Student: Which surface of Damage-inducible protein DinB does this antibody Fv cover? These are the sequences.

Target: MSALTLLRSLFAYQAWANDELLEKLESLDQHVHNEERHAAIRLIHHNHVVARIFSAHLGGASHGYSADNTADTPALAELRAAVATSDRWYLDYLEILSPPHLSEPVAFTFTDGDKGCMTRQEMLTHVVLHGGYHRGEIGRILAQLSITPQWDTFAVHLHQAEPTRATFIHMDAQRTL

Starting design: VH: QVQLQESGPGLVKPSETLSLTCTVSGFTLGGQFWHWVRQAPGKGLEWLGVINDTGATKYNTPFTSRLTISVDTSKNQFSLKLSSVTAADTAVYYCARSDPSFFDHWGQGTLVTVSS VL: EIVLTQSPDFQSVTPKEKVTITCRASQSVSTDLHWYQQKPDQSPKLLIKHASTLVSGIPSRFSGSGSGTDFTLTINSLEAEDAATYYCQQLLRMRGTFGQGTKLEIK

Tutor: It mainly covers a helical stretch of DinB that presents Arg88, Trp89, Asp92, Tyr93, Glu95 and Ile96, along with nearby loop residues Gly59 and Leu97. Numbering runs sequentially along each chain, without an antibody scheme. All structures and outcomes here are computed predictions, and real binding may differ.

Student: Each trial is compared with the best design so far, the incumbent. What does heavy-chain p.Thr54Ile, in CDR-H2, do?

Tutor: The modelled interaction gets stronger, and this variant becomes the incumbent. Threonine only grazes the target's Tyr93, Leu97, His101 and Arg120, whereas isoleucine rests against His101 and Arg120. The larger, nonpolar side chain probably fills that space better.

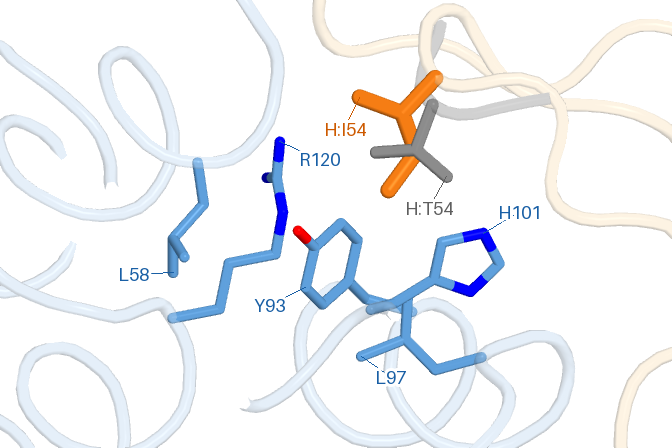
Heavy-chain p.Thr54Ile, with the old side chain gray, the new one orange, and target residues including His101 and Arg120 blue. These views use one predicted model apiece and draw its polar contacts as dashes; the discussion ignores those that don't recur across predictions.

Student: What about heavy-chain p.Asn52Tyr, in the same loop?

Tutor: That replacement makes the modelled interaction much weaker. Asparagine lies against the target's Ile96, but the tyrosine variant has no reliable predicted placement. The ring may be too bulky for the site.

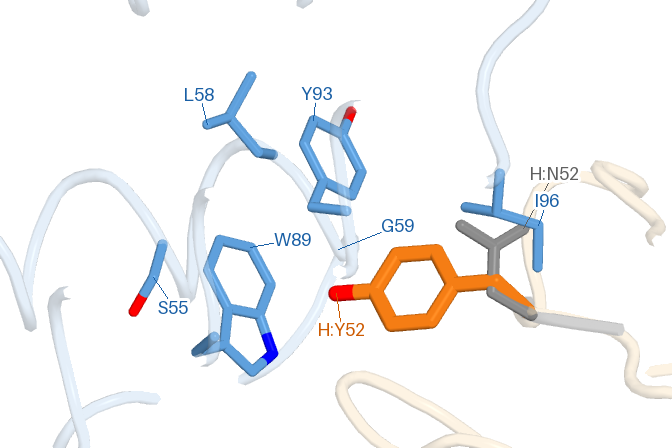
Heavy-chain p.Asn52Tyr near target Trp89, Tyr93 and Ile96.

Student: And heavy-chain p.Ala56His, further along CDR-H2?

Tutor: The modelled interaction weakens sharply. Alanine's methyl group nestles against the target's Ile96 and Leu97. A larger, polar ring plausibly fits this hydrophobic spot poorly, though the resulting complex is too uncertain to show how.

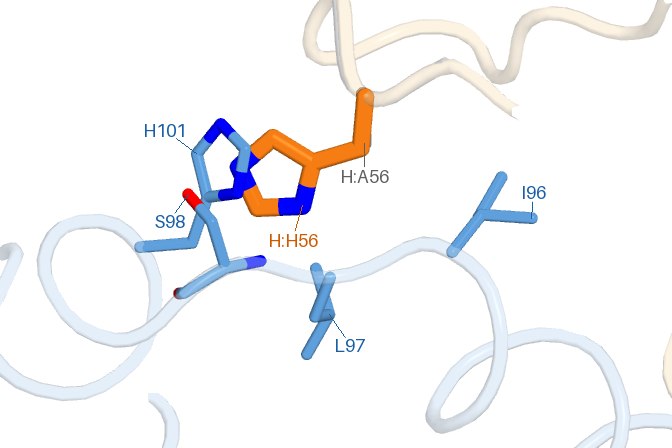
Heavy-chain p.Ala56His, overlaid on the earlier design's pose, with target Ile96, Leu97, Ser98 and His101.

Student: How does heavy-chain p.Ala56Ile compare with the incumbent?

Tutor: It also gives a far weaker modelled interaction, with no trustworthy arrangement of the partners. Isoleucine is as nonpolar as the target's Ile96 and Leu97, so the two replacements together suggest that size is the limit.

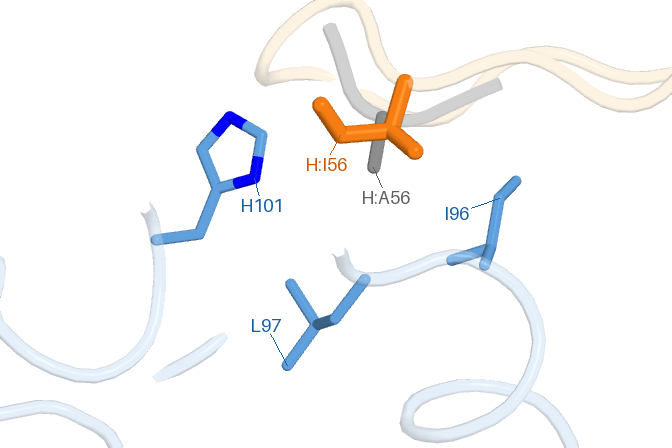
Heavy-chain p.Ala56Ile beside target Ile96, Leu97 and His101.

Student: In CDR-H1, what follows from heavy-chain p.Phe33Tyr?

Tutor: A large weakening of the modelled interaction. Phenylalanine sits against the target's Trp89, Asp92, Tyr93 and Ile96. Tyrosine adds hydrogen bonds to the backbone of Trp89 and Tyr93 but gives up the packing against Tyr93. Accommodating the hydroxyl may cost more than those bonds repay.

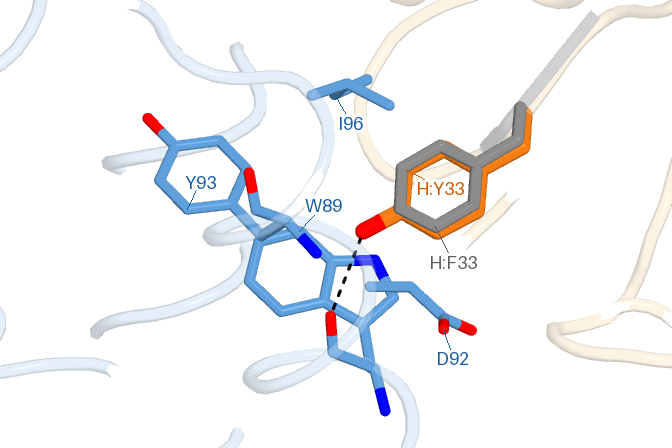
Heavy-chain p.Phe33Tyr among target Trp89, Asp92, Tyr93 and Ile96.

Student: What happens with heavy-chain p.Asn52Ala?

Tutor: The modelled interaction is essentially unchanged, so the incumbent keeps asparagine. Alanine hardly reaches the target's Ile96, while heavy-chain Ile54 gains contact with target Tyr93, perhaps compensating. This position seems to tolerate shrinking better than enlargement.

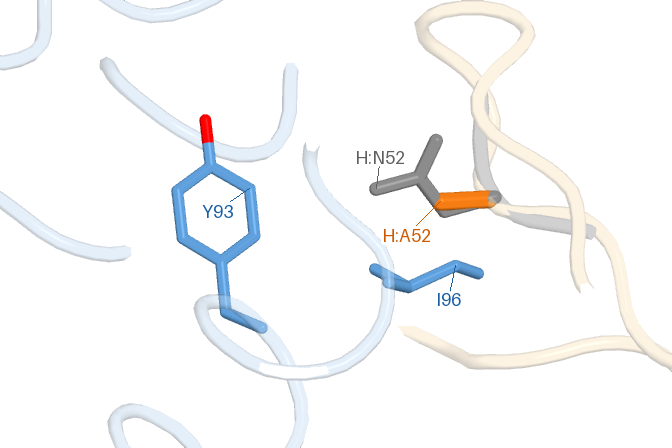
Heavy-chain p.Asn52Ala with target Tyr93 and Ile96.

Student: And heavy-chain p.Phe33His?

Tutor: Here the modelled interaction gets much weaker. Histidine keeps the contact with target Asp92 but loses those with Trp89, Tyr93 and Ile96. Its smaller, more polar ring apparently cannot cover these hydrophobic side chains as phenylalanine does.

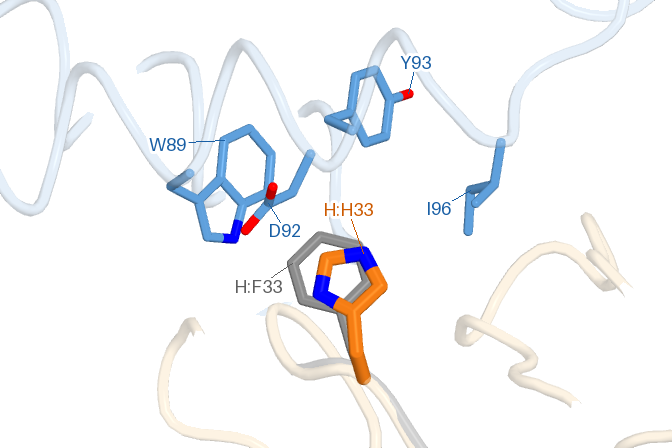
Heavy-chain p.Phe33His facing target Trp89, Asp92, Tyr93 and Ile96.

Student: How does light-chain p.Met94Lys, in CDR-L3, fare?

Tutor: It greatly weakens the modelled interaction. Methionine lies across the target's Asp92, Glu95 and Ile96, while the lysine variant cannot be placed with confidence. Despite the acidic neighbours, the site may need a nonpolar chain, since partly burying a charge is costly.

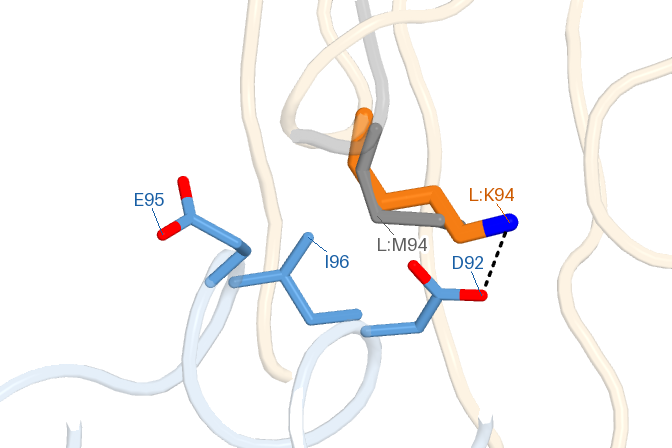
Light-chain p.Met94Lys near target Asp92, Glu95 and Ile96.

Student: What about light-chain p.Asp32Ser, in CDR-L1?

Tutor: The modelled interaction gets weaker. Aspartate forms a salt bridge with the target's Arg88, which the short, neutral serine scarcely touches. The hydrogen bond from the backbone of light-chain Leu91 to that arginine disappears too. Losing the charge pair is the likely cause.

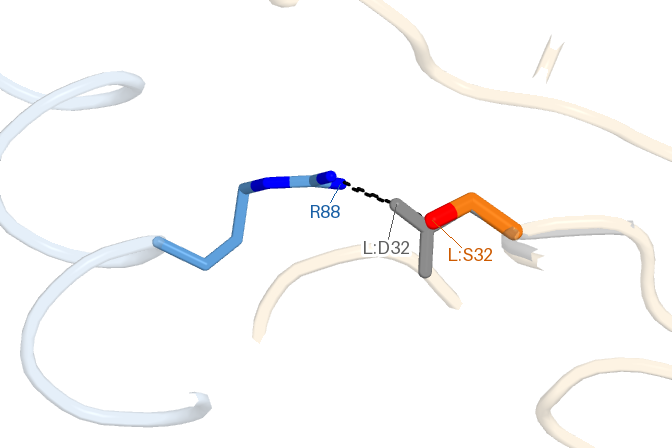
Light-chain p.Asp32Ser beside target Arg88.

Student: In CDR-H3, what does heavy-chain p.Pro100Ser do?

Tutor: It strengthens the modelled interaction and joins heavy-chain Ile54 in the incumbent. Proline presses on the target's Arg88, whereas serine only brushes Thr85 and Arg88, and light-chain Leu91 loses its backbone hydrogen bond to that arginine. These contacts do not explain the gain, though removing proline's rigid ring might let the loop settle differently.

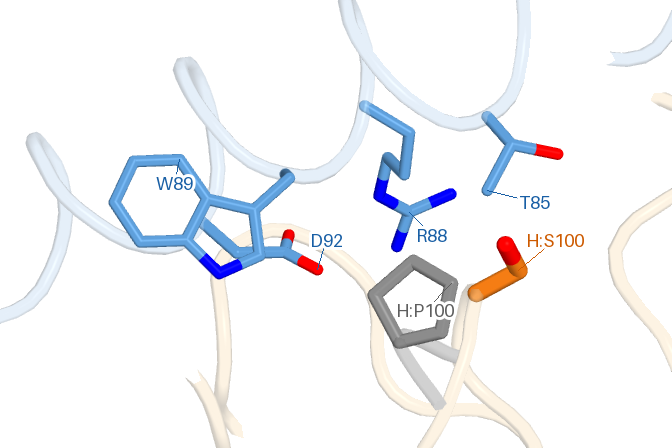
Heavy-chain p.Pro100Ser with target Thr85, Arg88, Trp89 and Asp92.

Student: What is the result of heavy-chain p.Phe33Asn?

Tutor: A far weaker modelled interaction. In place of the ring's broad contact, asparagine just skims the target's Asp92 and Ile96. Heavy-chain Val50 takes over from heavy-chain Asn52 against target Ile96, and heavy-chain Ile54 meets target Tyr93, but these shifts apparently cannot make up for the ring.

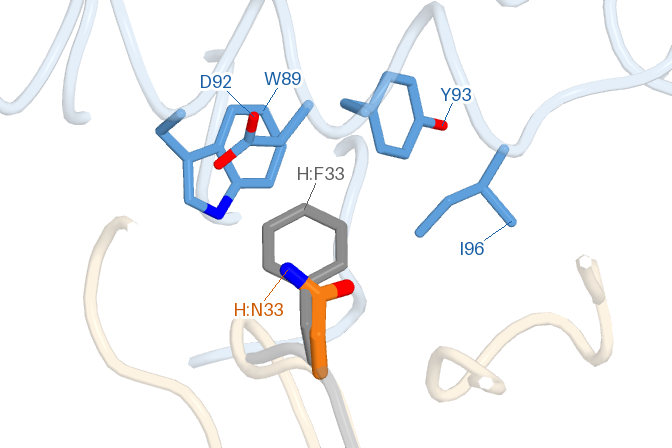
Heavy-chain p.Phe33Asn among target Trp89, Asp92, Tyr93 and Ile96.

Student: And heavy-chain p.Val50Ile, in CDR-H2?

Tutor: The modelled interaction becomes much weaker. Isoleucine settles against the target's Ile96, which valine hardly reaches. However, heavy-chain Phe33 loses its packing with target Trp89, light-chain Met94 its packing with target Ile96, and light-chain Asp32 its salt bridge to target Arg88. One extra carbon may be enough to push the interface out of alignment.

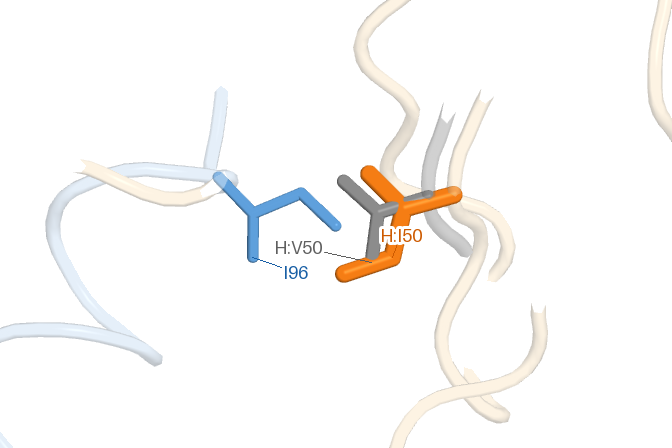
Heavy-chain p.Val50Ile next to target Ile96.

Student: How does the trial of heavy-chain p.Ser101Gln, in CDR-H3, turn out?

Tutor: The modelled interaction holds about level, and serine stays. Glutamine lies along the target's Arg88, which serine only grazes, and hydrogen-bonds to target Asp92. The cost of ordering a longer polar side chain may cancel the added contacts.

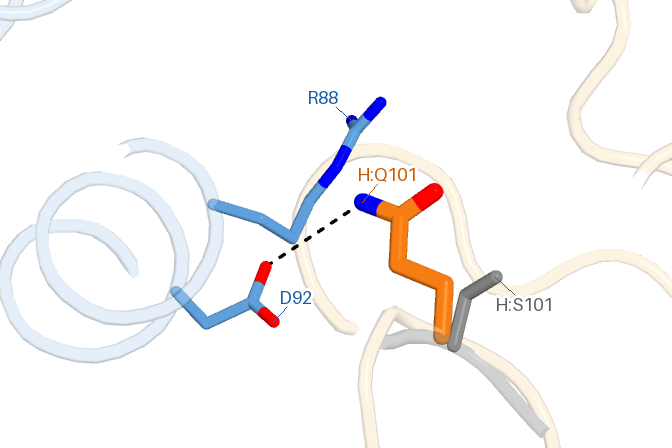
Heavy-chain p.Ser101Gln with target Arg88 and Asp92.

Student: What about heavy-chain p.Asn52Arg?

Tutor: That weakens the modelled interaction severely. Where asparagine rests on the target's Ile96, arginine leaves no dependable picture of the complex. With tyrosine behaving similarly and alanine tolerated, crowding is the simplest inference.

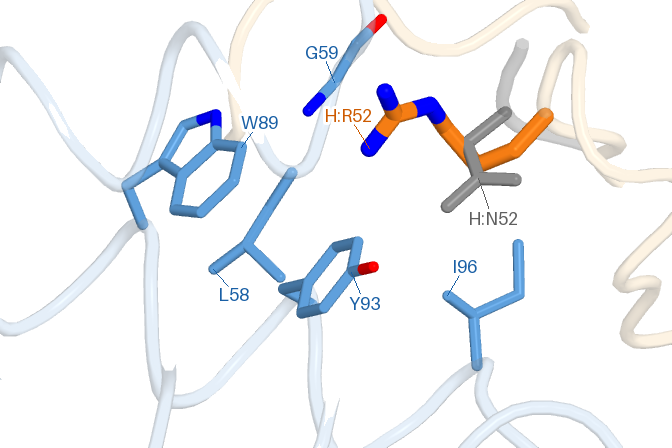
Heavy-chain p.Asn52Arg near target Trp89, Tyr93 and Ile96.

Student: And the neighbouring replacement, heavy-chain p.Asp53Ala?

Tutor: The modelled interaction gets stronger, so the incumbent takes on alanine. Aspartate sits against the target's loop at Gly59, which alanine touches only lightly. Meanwhile, heavy-chain Ile54 trades its packing against target His101 for Tyr93. The benefit may come from that shift, or from removing a charge with no evident partner.

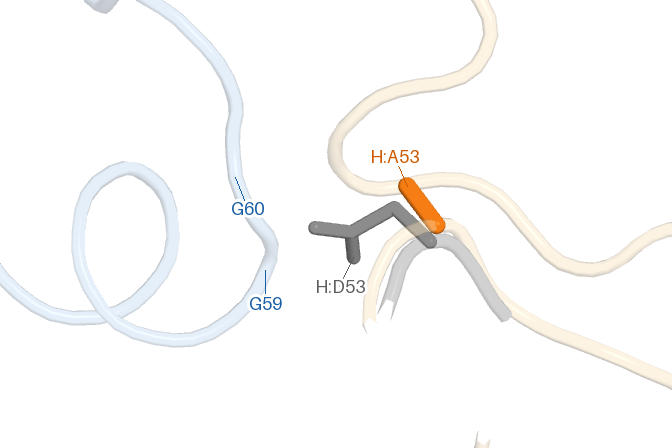
Heavy-chain p.Asp53Ala beside target Gly59 and Gly60.

Student: What does light-chain p.Arg93Lys, in CDR-L3, do?

Tutor: It leaves the modelled interaction much the same, and the incumbent retains arginine. Arginine lies against the target's Glu95 and forms a salt bridge with it, but also comes near the target's positively charged Arg8. Lysine keeps the packing while losing both the bridge and the like-charge approach, changes that may offset each other.

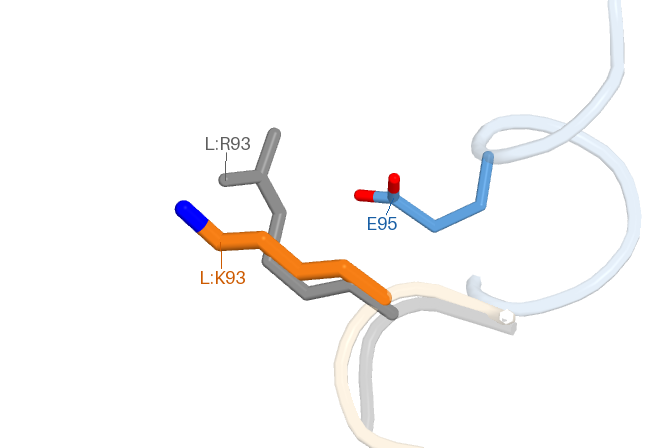
Light-chain p.Arg93Lys next to target Glu95.

Student: Which design ranks best overall?

Tutor: The one combining heavy-chain p.Thr54Ile, p.Pro100Ser and p.Asp53Ala, whose modelled interaction is far stronger than the starting design's. Its interface is confidently predicted.

Its sequence is: VH: QVQLQESGPGLVKPSETLSLTCTVSGFTLGGQFWHWVRQAPGKGLEWLGVINAIGATKYNTPFTSRLTISVDTSKNQFSLKLSSVTAADTAVYYCARSDSSFFDHWGQGTLVTVSS VL: EIVLTQSPDFQSVTPKEKVTITCRASQSVSTDLHWYQQKPDQSPKLLIKHASTLVSGIPSRFSGSGSGTDFTLTINSLEAEDAATYYCQQLLRMRGTFGQGTKLEIK

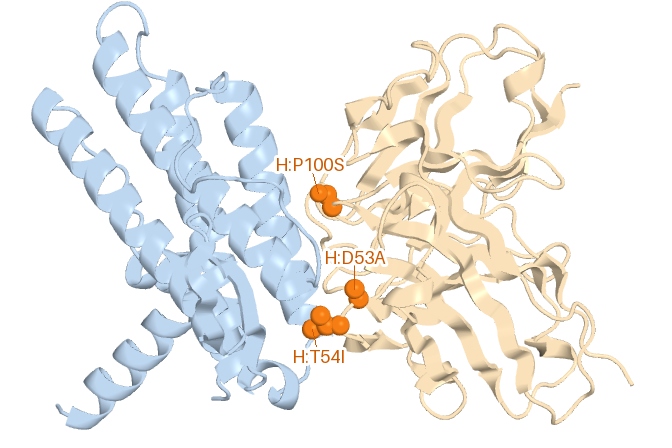
The whole final complex, with the target pale blue, the binder pale orange, and side chains that differ from the start as orange spheres.

Student: So what does this target want from a binder?

Tutor: The predictions favor a closely fitted nonpolar core on the DinB helix. Heavy-chain Phe33 covers target Trp89, Asp92, Tyr93 and Ile96, and light-chain Met94 spans target Asp92, Glu95 and Ile96. Beside them, hydrophobic heavy-chain Ile54 meets target Tyr93 and Arg120.

Around that core, they favor complementary charge, notably light-chain Asp32 opposite target Arg88. Heavy-chain Lys58 and light-chain Arg93 pair with target Glu95, although lysine serves about equally at the latter position. The backbone of heavy-chain Gly31 hydrogen-bonds to target Gly59 and Trp89, but no trial tests that glycine or heavy-chain Lys58. Small, neutral residues are preferred at heavy-chain positions 53 and 100, over aspartate and proline respectively.

The predictions argue against extra bulk at heavy-chain positions 50, 52 and 56, all close to target Ile96. They also disfavor more polar substitutes for heavy-chain Phe33, lysine at light-chain position 94, and removing the acidic partner of target Arg88.